A binder for this site on a DUF3145 domain-containing protein has to satisfy a chemically mixed surface. Strands carry leucines right beside charged and polar side chains, while the neighbouring loops and helices add exposed backbone and more charges. Covering the greasy parts means taking water away from the polar ones, which then need new partners.

The target sequence: MQRLVTPSAQLSVRGLLTIHSAPSALRRHIDWAIQNIVGADAALNWLPQPMLVGTFKAKCQFNGRQGFGAEIASTLRSWHYLNFEVQEAHENGGELFRFTPELGLHRAVTDLSGGVLLSEFVINKVMQKAFDEDSMREGFALAMGTAWDSQLEKFRGAGMAETARLHAI

The starting binder, a 118-residue nanobody: EVQLVESGGGLVQPGRSLTLSCAASGFDFSQFISGWYRQAPGKQRELVASISFLTEHYADSVKGRFTISRDNAKNSIYLQMNSLRPEDTALYYCARRHFGGSVTDAVWGQGTQVTVSS

Modelled complex:
């Protein structure tokens, strides 16, 4: 029960785009960009982002060929004021992209449980640059994307509070 | 404040079934990767099953016997455990974390004991 739906055409990649914040003026541009990548049926249901008044948030599921996540991230990173995440899963693992205006784009390969995998090359670079235990810990934290998570955390829980207010009559 | 509360553990005979439940408050399960972990005495905590918006994953030792599921309306996840074996005896924890987040940064429940013995 753990395999992805795998039609005979190898269209078994599933993904989720989460835009945590976007300026109002970019919404239509983002809509068109996403539709051009993953198909005209893609829908972004924009809602106000309470954690950054005047901006908007949206989610979009997508599926299809491997690499849509990378294309989405590459396209969206040119809009410097976005905060977004892209998750893509396939039968052997996945990819995760996290973007903030301050840090830019972080890409990670993930295992089937959603954990970040670090290649031997990345591990060796961190160890080569480290000069003490603290710098080594920081190097691994950066490679795993911890700094991005710290900046994005405020958005990941905001929908709970806003949804509760909207459902109260 | 985020809380996870497990229930459904107990003592059962080998071959029988149990369903574990984990109710969340303070956050929406559907926005995270969530899962069940277990720890037997003297062993390290290990992943049993996880569920995200995209996929489900199972440890090899439980494939075909255990099923994870999510009920967004009740903000809960479940673990259906069939064909239980003595080696499934452990304290079972519910946890949530971000995609790409460390298990050590996860939010954990207090656990529910499952004991499988004759």
């Amino acid at each position: 029960m753990q395999r992805l739906v795998t039609p005979s055409a190898q269209l078994s990649v599933r993904g989720l785009l989460t835009i945590h914040s976007a300026p109002s003026a970019l919404r239509r541009h983002i809509d068109w960009a996403i539709q051009n990548i993953v198909g005209a049926d893609a829908a972004l249901n924009w809602l106000p982002q309470p954690m950054l008044v005047g901006t908007f948030k949206a989610k979009c599921q997508f599926n299809g060929r491997q690499g849509f996540g990378a294309e989405i991230a590459s396209t969206l990173r040119s809009w410097h004021y976005l905060n977004f995440e892209v998750q893509e899963a396939h039968e052997n693992g996945g990819e995760l992209f996290r973007f903030t205006p301050e840090l830019g784009l972080h890409r990670a390969v993930t295992d089937l449980s959603g954990g970040v995998l670090l290649s031997e090359f990345v591990i060796n670079k961190v160890m080569q640059k480290a000069f003490d235990e603290d710098s080594m810990r920081e190097g691994f934290a950066l490679a795993m994307g911890t700094a991005w998570d710290s900046q994005l955390e405020k958005f990941r829980g905001a929908g709970m509070a806003e949804t509760a207010r909207l459902h109260a009559i | 404040e985020v809380q996870l509360v497990e229930s459904g553990g107990g003592l059962v005979q080998p071959g029988r079934s149990l369903t574990l439940s984990c109710a969340a408050s303070g956050f929406d399960f559907s926005q995270f990767i969530s899962g069940w972990y277990r720890q037997a005495p003297g062993k390290q905590r290990e992943l049993v099953a996880s569920i995200s918006f995209l996929t489900e994953h199972y440890a090899d030792s439980v494939k075909g016997r255990f099923t994870i599921s999510r009920d967004n309306a009740k903000n809960s996840i479940y673990l259906q455990m069939n064909s239980l074996r003595p080696e499934d005896t452990a304290l079972y924890y519910c946890a949530r974390r971000h995609f790409g987040g460390s298990v050590t940064d996860a939010v954990w429940g207090q656990g529910t004991q499952v004991t499988v013995s004759s």

All structures and binding outcomes described here were computed rather than measured. Residues are numbered sequentially along each chain, not by an antibody scheme. Each variant made one substitution in the reference, meaning the best design up to that point, and was compared with it.

Changing Tyr58 to Arg, in the binder's CDR2 loop, pushed predicted binding neither up nor down. Neither side chain made lasting contact with the target, so the new charge apparently had nothing to act on. Tyr58 stayed.

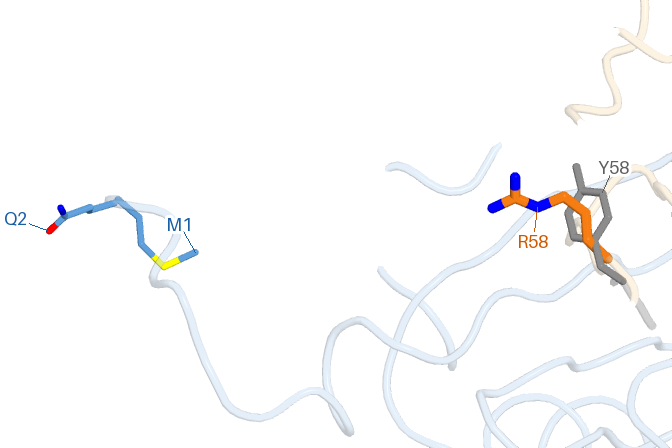
Tyr58 to Arg, with the old side chain in gray, the new one in orange and target residues Met1 and Gln2 in blue. Throughout, dashed lines are the polar contacts of just the one model drawn; the description keeps to bonds found in a majority of the models.

With Ser30 changed to Asp in CDR1, the nanobody was predicted to associate more readily than the reference. The serine had no regular partner, whereas the aspartate formed a salt bridge with target Lys59, a likely source of the gain. Binder Leu54 also picked up contact with target Glu88. This variant became the reference.

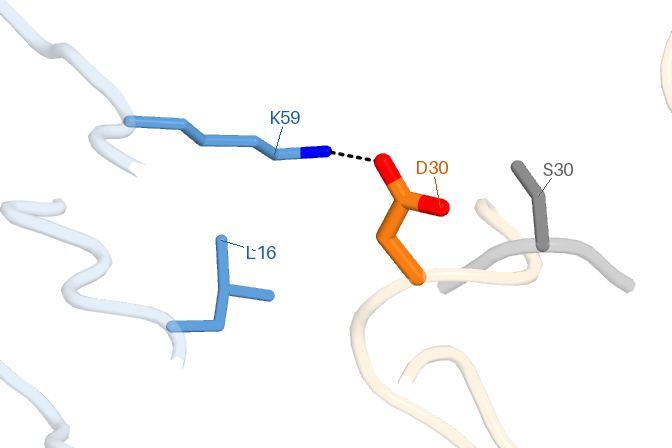
Ser30 to Asp, shown with target Leu16 and Lys59.

When Asp28 was changed to Phe, also in CDR1, the modelled grip loosened. In the reference, Asp28 too had a salt bridge with target Lys59, while the phenyl ring only grazed target Arg165. Binder Gln31 also lost its packing against target Thr18 and Arg156, suggesting that the disturbance spread along the loop. Asp28 was kept.

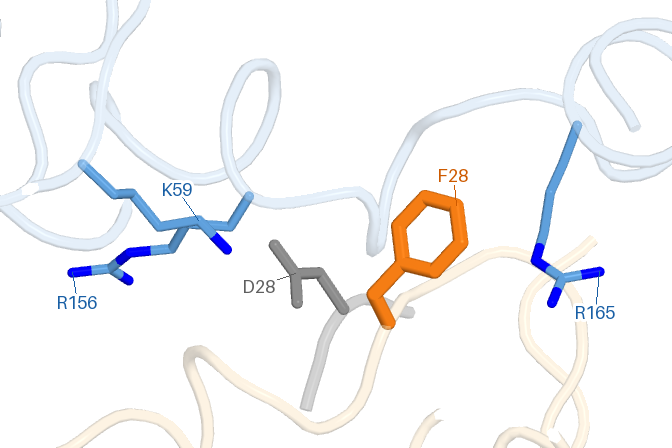
Asp28 to Phe, shown with target Lys59, Arg156 and Arg165.

The Phe27 to Met variant, in CDR1, was predicted to be about as good a binder as the reference. The ring had only brushed target Arg156, Gly157 and Ala158, and methionine found no steady contact. The binding pose shifted, but there was apparently little to lose at this position. The reference stood.

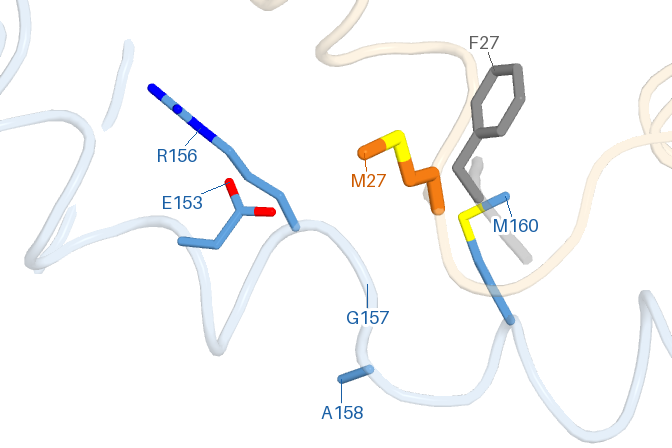
Phe27 to Met, shown with target Arg156, Gly157 and Ala158.

For Phe99 to Tyr, in CDR3, computed binding persisted essentially unchanged. Both rings lay against target Gln87, Leu96, Thr110 and Gly114, and the added hydroxyl gained no hydrogen bond to the target. The substitution was not carried forward.

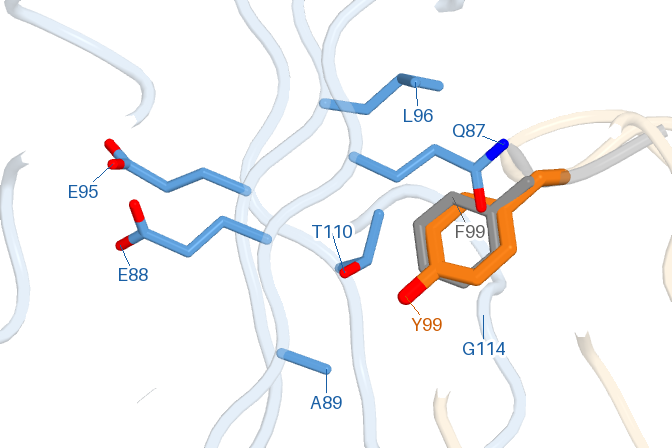
Phe99 to Tyr, shown with target Gln87, Leu96, Thr110 and Gly114.

Switching Phe53 to Asp in CDR2 basically moved predicted binding nowhere. The ring's packing against target Leu16 and Gln61 gave way to a backbone hydrogen bond with target Arg14. Elsewhere, binder Asp28 lost its salt bridge, and binder Gln31 and Leu54 came away from target Arg156 and Glu88, respectively. The contacts did not explain why these losses cost so little. Phe53 remained.

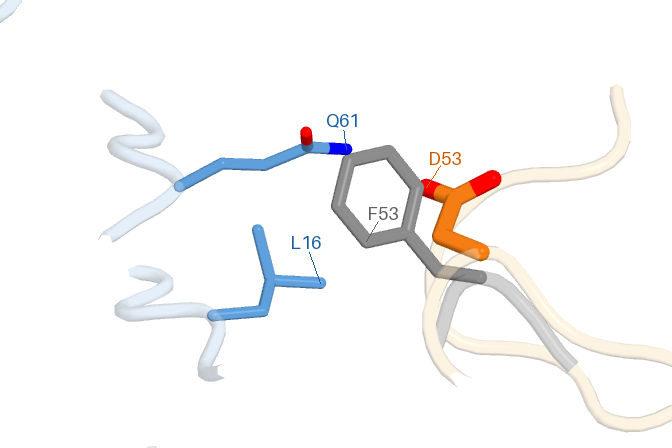
Phe53 to Asp, shown with target Leu16 and Gln61.

The Gly26 to His variant, in CDR1, was expected to associate about as readily as the reference. Glycine had made a backbone-to-backbone hydrogen bond with target Ala158, and histidine held no lasting contact. Binder Asp30 meanwhile settled against target Leu16 and Lys59, which may have offset the loss. Gly26 was retained.

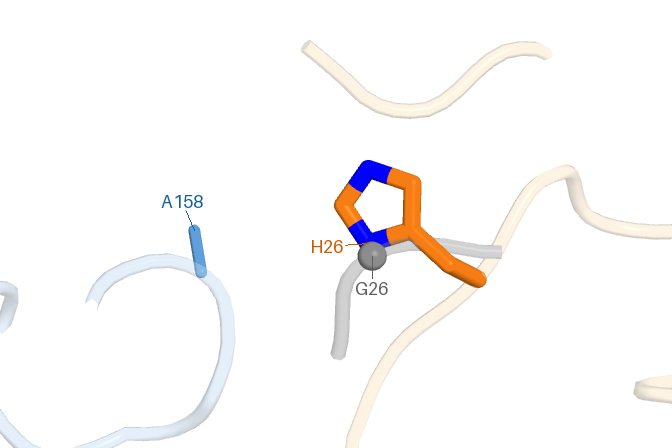
Gly26 to His, shown with target Ala158.

With Gly26 changed to Asn instead, the predicted grip neither tightened nor loosened. The bond to target Ala158 again disappeared, and asparagine merely skimmed target Met160 and Ala161. Binder Asp30 and Ile33 gained packing against target Lys59 and Ser113, respectively, while binder Asp28 lost its salt bridge. The reference was unchanged, though both variants suggested that the glycine's hydrogen bond was dispensable.

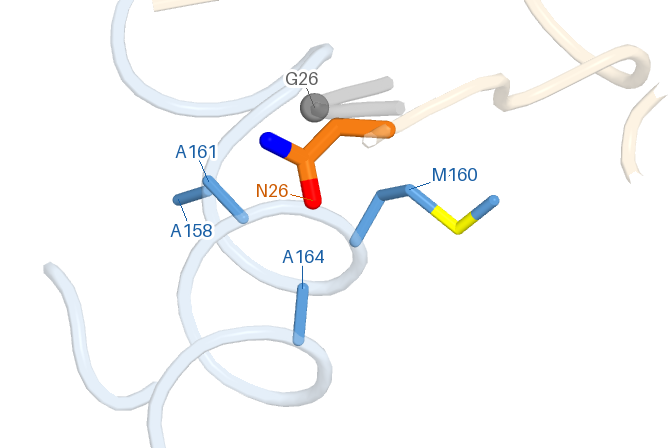
Gly26 to Asn, shown with target Ala158, Met160 and Ala161.

Changing Phe99 to Met in CDR3 gave a better predicted binder than the reference. Where the ring had touched target Gln87, Leu96, Thr110 and Gly114, methionine kept only Leu96. Over in CDR1, however, Asp30 gained packing against target Leu16, and Gln31 against target His20. A slimmer side chain may have let the rest of the nanobody seat more comfortably. This variant became the reference.

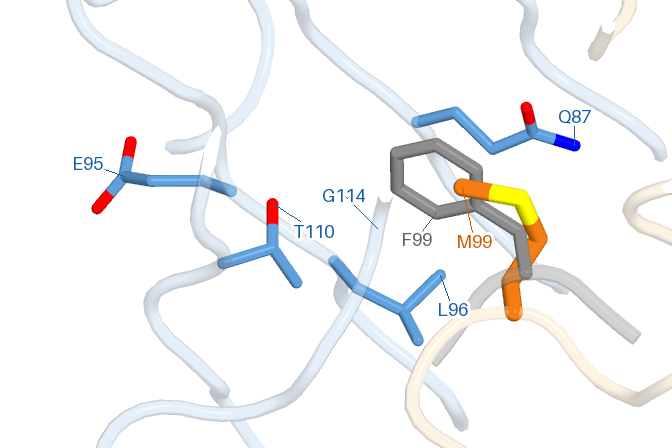
Phe99 to Met, shown with target Gln87, Leu96, Thr110 and Gly114.

For Asp28 to Gly, in CDR1, predicted binding deteriorated. Glycine kept neither the salt bridge to target Lys59 nor the backbone hydrogen bond to target Arg156. Binder Gln31 lost touch with target His20, and the packing of binder Ile33 and Met99 rearranged around target Ser113 and Gly114. Because earlier variants had shed the salt bridge without penalty, the aspartate may also have mattered for the loop's shape. It stayed.

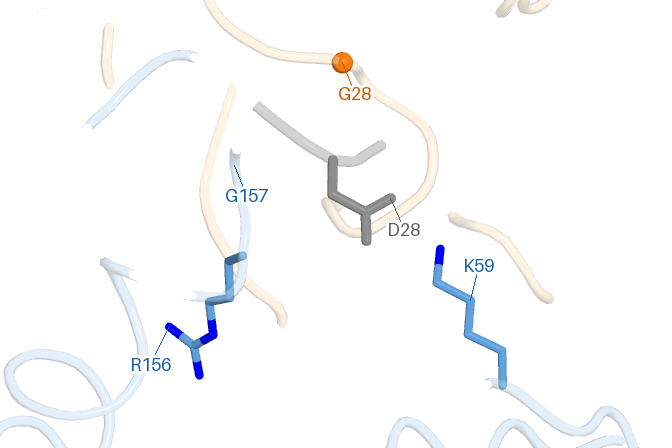
Asp28 to Gly, shown with target Lys59, Arg156 and Gly157.

Taking Met99 to Pro in CDR3 left modelled binding about where it was. Proline rested against target Leu96 just as methionine had, which fit the idea that a modest nonpolar side chain was enough here. The reference kept Met99.

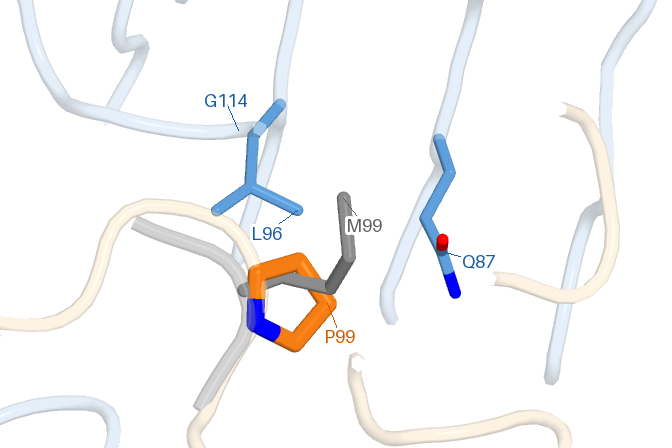
Met99 to Pro, shown with target Gln87, Leu96 and Gly114.

The Gln31 to Asp variant, in CDR1, was predicted to associate less readily than the reference. Glutamine had hydrogen-bonded to target Thr18 and nestled against Thr18, His20 and Arg156. The shorter aspartate traded all this for a salt bridge with target Lys59, which binder Asp28 and Asp30 already engaged. Both of those neighbours lost backbone hydrogen bonds to the target, and Asp30 left target Leu16, so crowding acids around one lysine plausibly distorted the loop. Gln31 was kept.

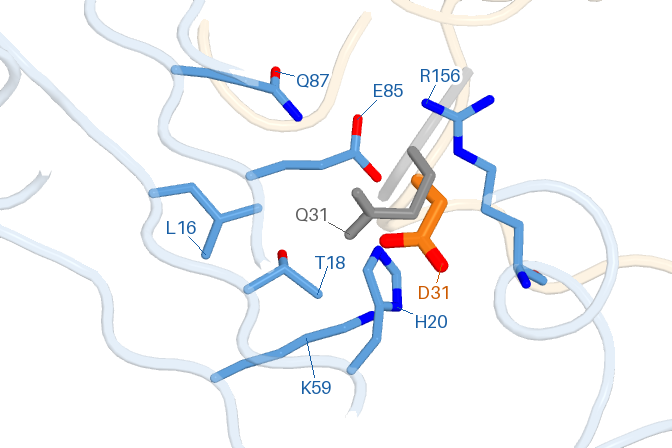
Gln31 to Asp, shown with target Thr18, His20, Lys59 and Arg156.

When Phe32 was changed to Gln in CDR1, the computed grip slackened. The ring had lain against target Arg156, and aromatic faces are generally good partners for arginine's flat, charged end. Glutamine made no persistent contact, and binder Gln31 slipped off target His20. Phe32 remained.

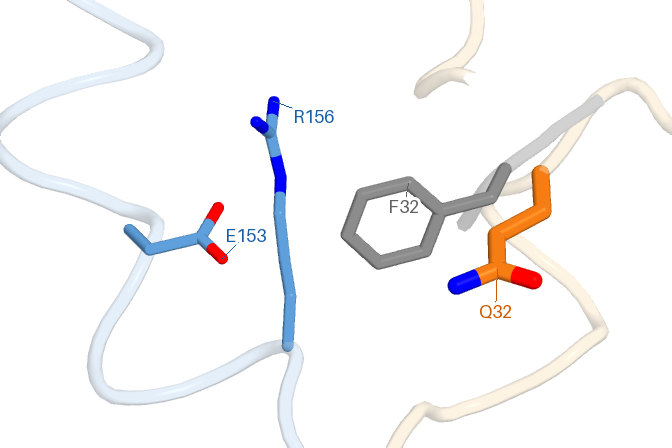
Phe32 to Gln, shown with target Glu153 and Arg156.

The Asp30 to Val variant, in CDR1, was predicted to be a far worse binder than the reference. Aspartate had combined its salt bridge to target Lys59 with packing against target Leu16 and Lys59 and a backbone hydrogen bond to target Gln87. Valine, uncharged and branched, made only glancing contact with Leu16 and Lys59. Binder Asp28 and Gln31 also lost their hydrogen bonds to target Arg156 and Thr18, suggesting that Asp30 helped anchor this whole stretch. It was retained.

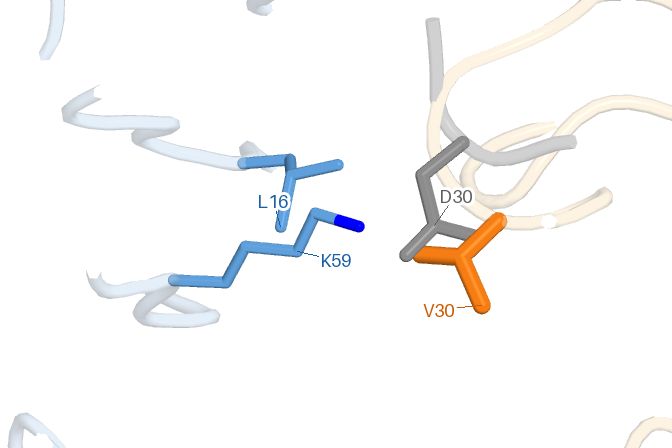
Asp30 to Val, shown with target Leu16 and Lys59.

For Leu54 to Val, in CDR2, predicted binding improved. Valine preserved the packing against target Arg14, Gly15, Gln87 and Ala89, though not Glu88. The backbone hydrogen bond to target Arg14 passed from binder position 54 to Phe53, and binder Met99 gained contact with target Gln87. The shorter side chain perhaps fit more neatly against these strands. This variant became the reference.

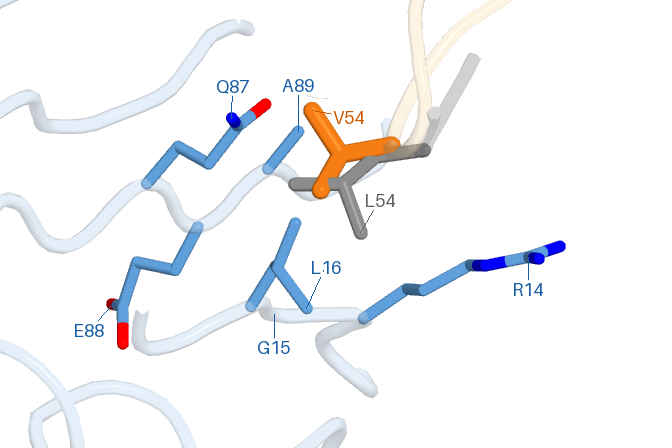
Leu54 to Val, shown with target Arg14, Gly15, Gln87 and Ala89.

Changing Gly100 to Tyr in CDR3 pushed predicted binding downward. Glycine's backbone hydrogen bond to target Gly114 vanished, although tyrosine packed against target Leu96, Arg98, Val116 and Asp149 and hydrogen-bonded to Asp149 and Arg156. The richer contacts did not explain the result; loop strain or the cost of burying charged groups may have outweighed them. Gly100 stayed.

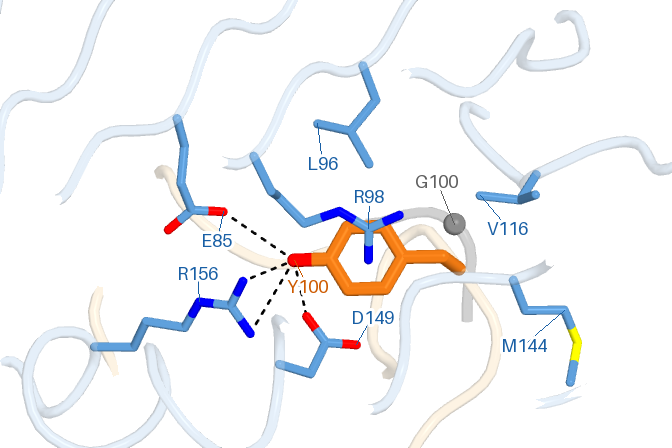
Gly100 to Tyr, shown with target Leu96, Arg98, Val116, Asp149 and Arg156.

With Ile33 changed to Arg in CDR1, the nanobody was expected to associate more readily than the reference. Isoleucine had simply leaned on target Gly114. Arginine lay along target Ser113 and Gly114 and hydrogen-bonded to the Ser113 backbone, something a hydrocarbon side chain cannot do. That apparently outweighed the loss of the bond between binder Gly100 and target Gly114, and the substitution was carried forward.

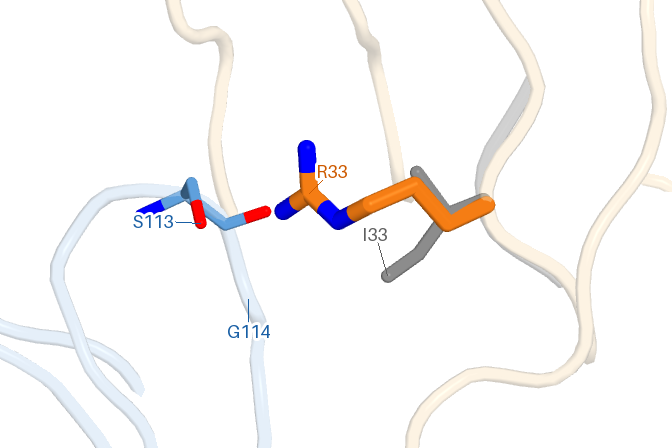
Ile33 to Arg, shown with target Ser113 and Gly114.

The best design overall combined Ser30 to Asp, Ile33 to Arg, Leu54 to Val and Phe99 to Met. It was predicted to bind far better than the starting nanobody, and its interface was modelled with confidence.

Its sequence: EVQLVESGGGLVQPGRSLTLSCAASGFDFDQFRSGWYRQAPGKQRELVASISFVTEHYADSVKGRFTISRDNAKNSIYLQMNSLRPEDTALYYCARRHMGGSVTDAVWGQGTQVTVSS

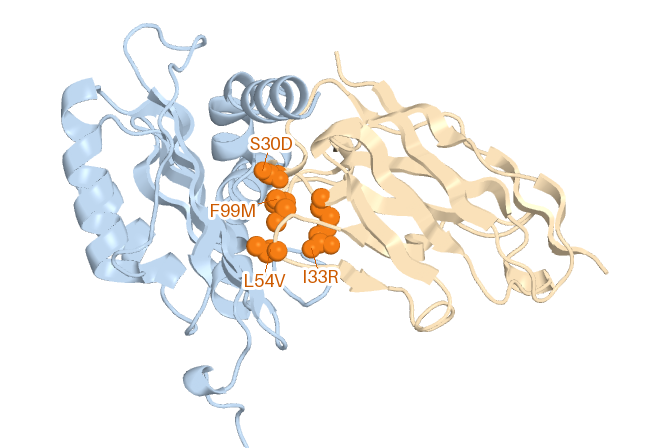
The whole final complex, with the target in pale blue, the binder in pale orange and the side chains that differ from the start as orange spheres.

The predictions favored an interface carried largely by the binder's CDR1. They called for aspartates at 28 and especially 30 facing target Lys59, a glutamine at 31 reaching target Thr18 and His20, an aromatic ring at 32 against target Arg156, and an arginine at 33 donating a hydrogen bond to the backbone of target Ser113. In the other loops they preferred modest nonpolar side chains: valine at 54 against the target's strands, and methionine or proline at 99 on target Leu96.

Binder positions 26, 27, 53 and 58 tolerated the substitutions tried. The changes to avoid, by these predictions, were removing either aspartate at 28 or 30, squeezing another acid in at 31, giving up the ring at 32, and putting a bulky side chain in place of Gly100, even one that touched more of the target.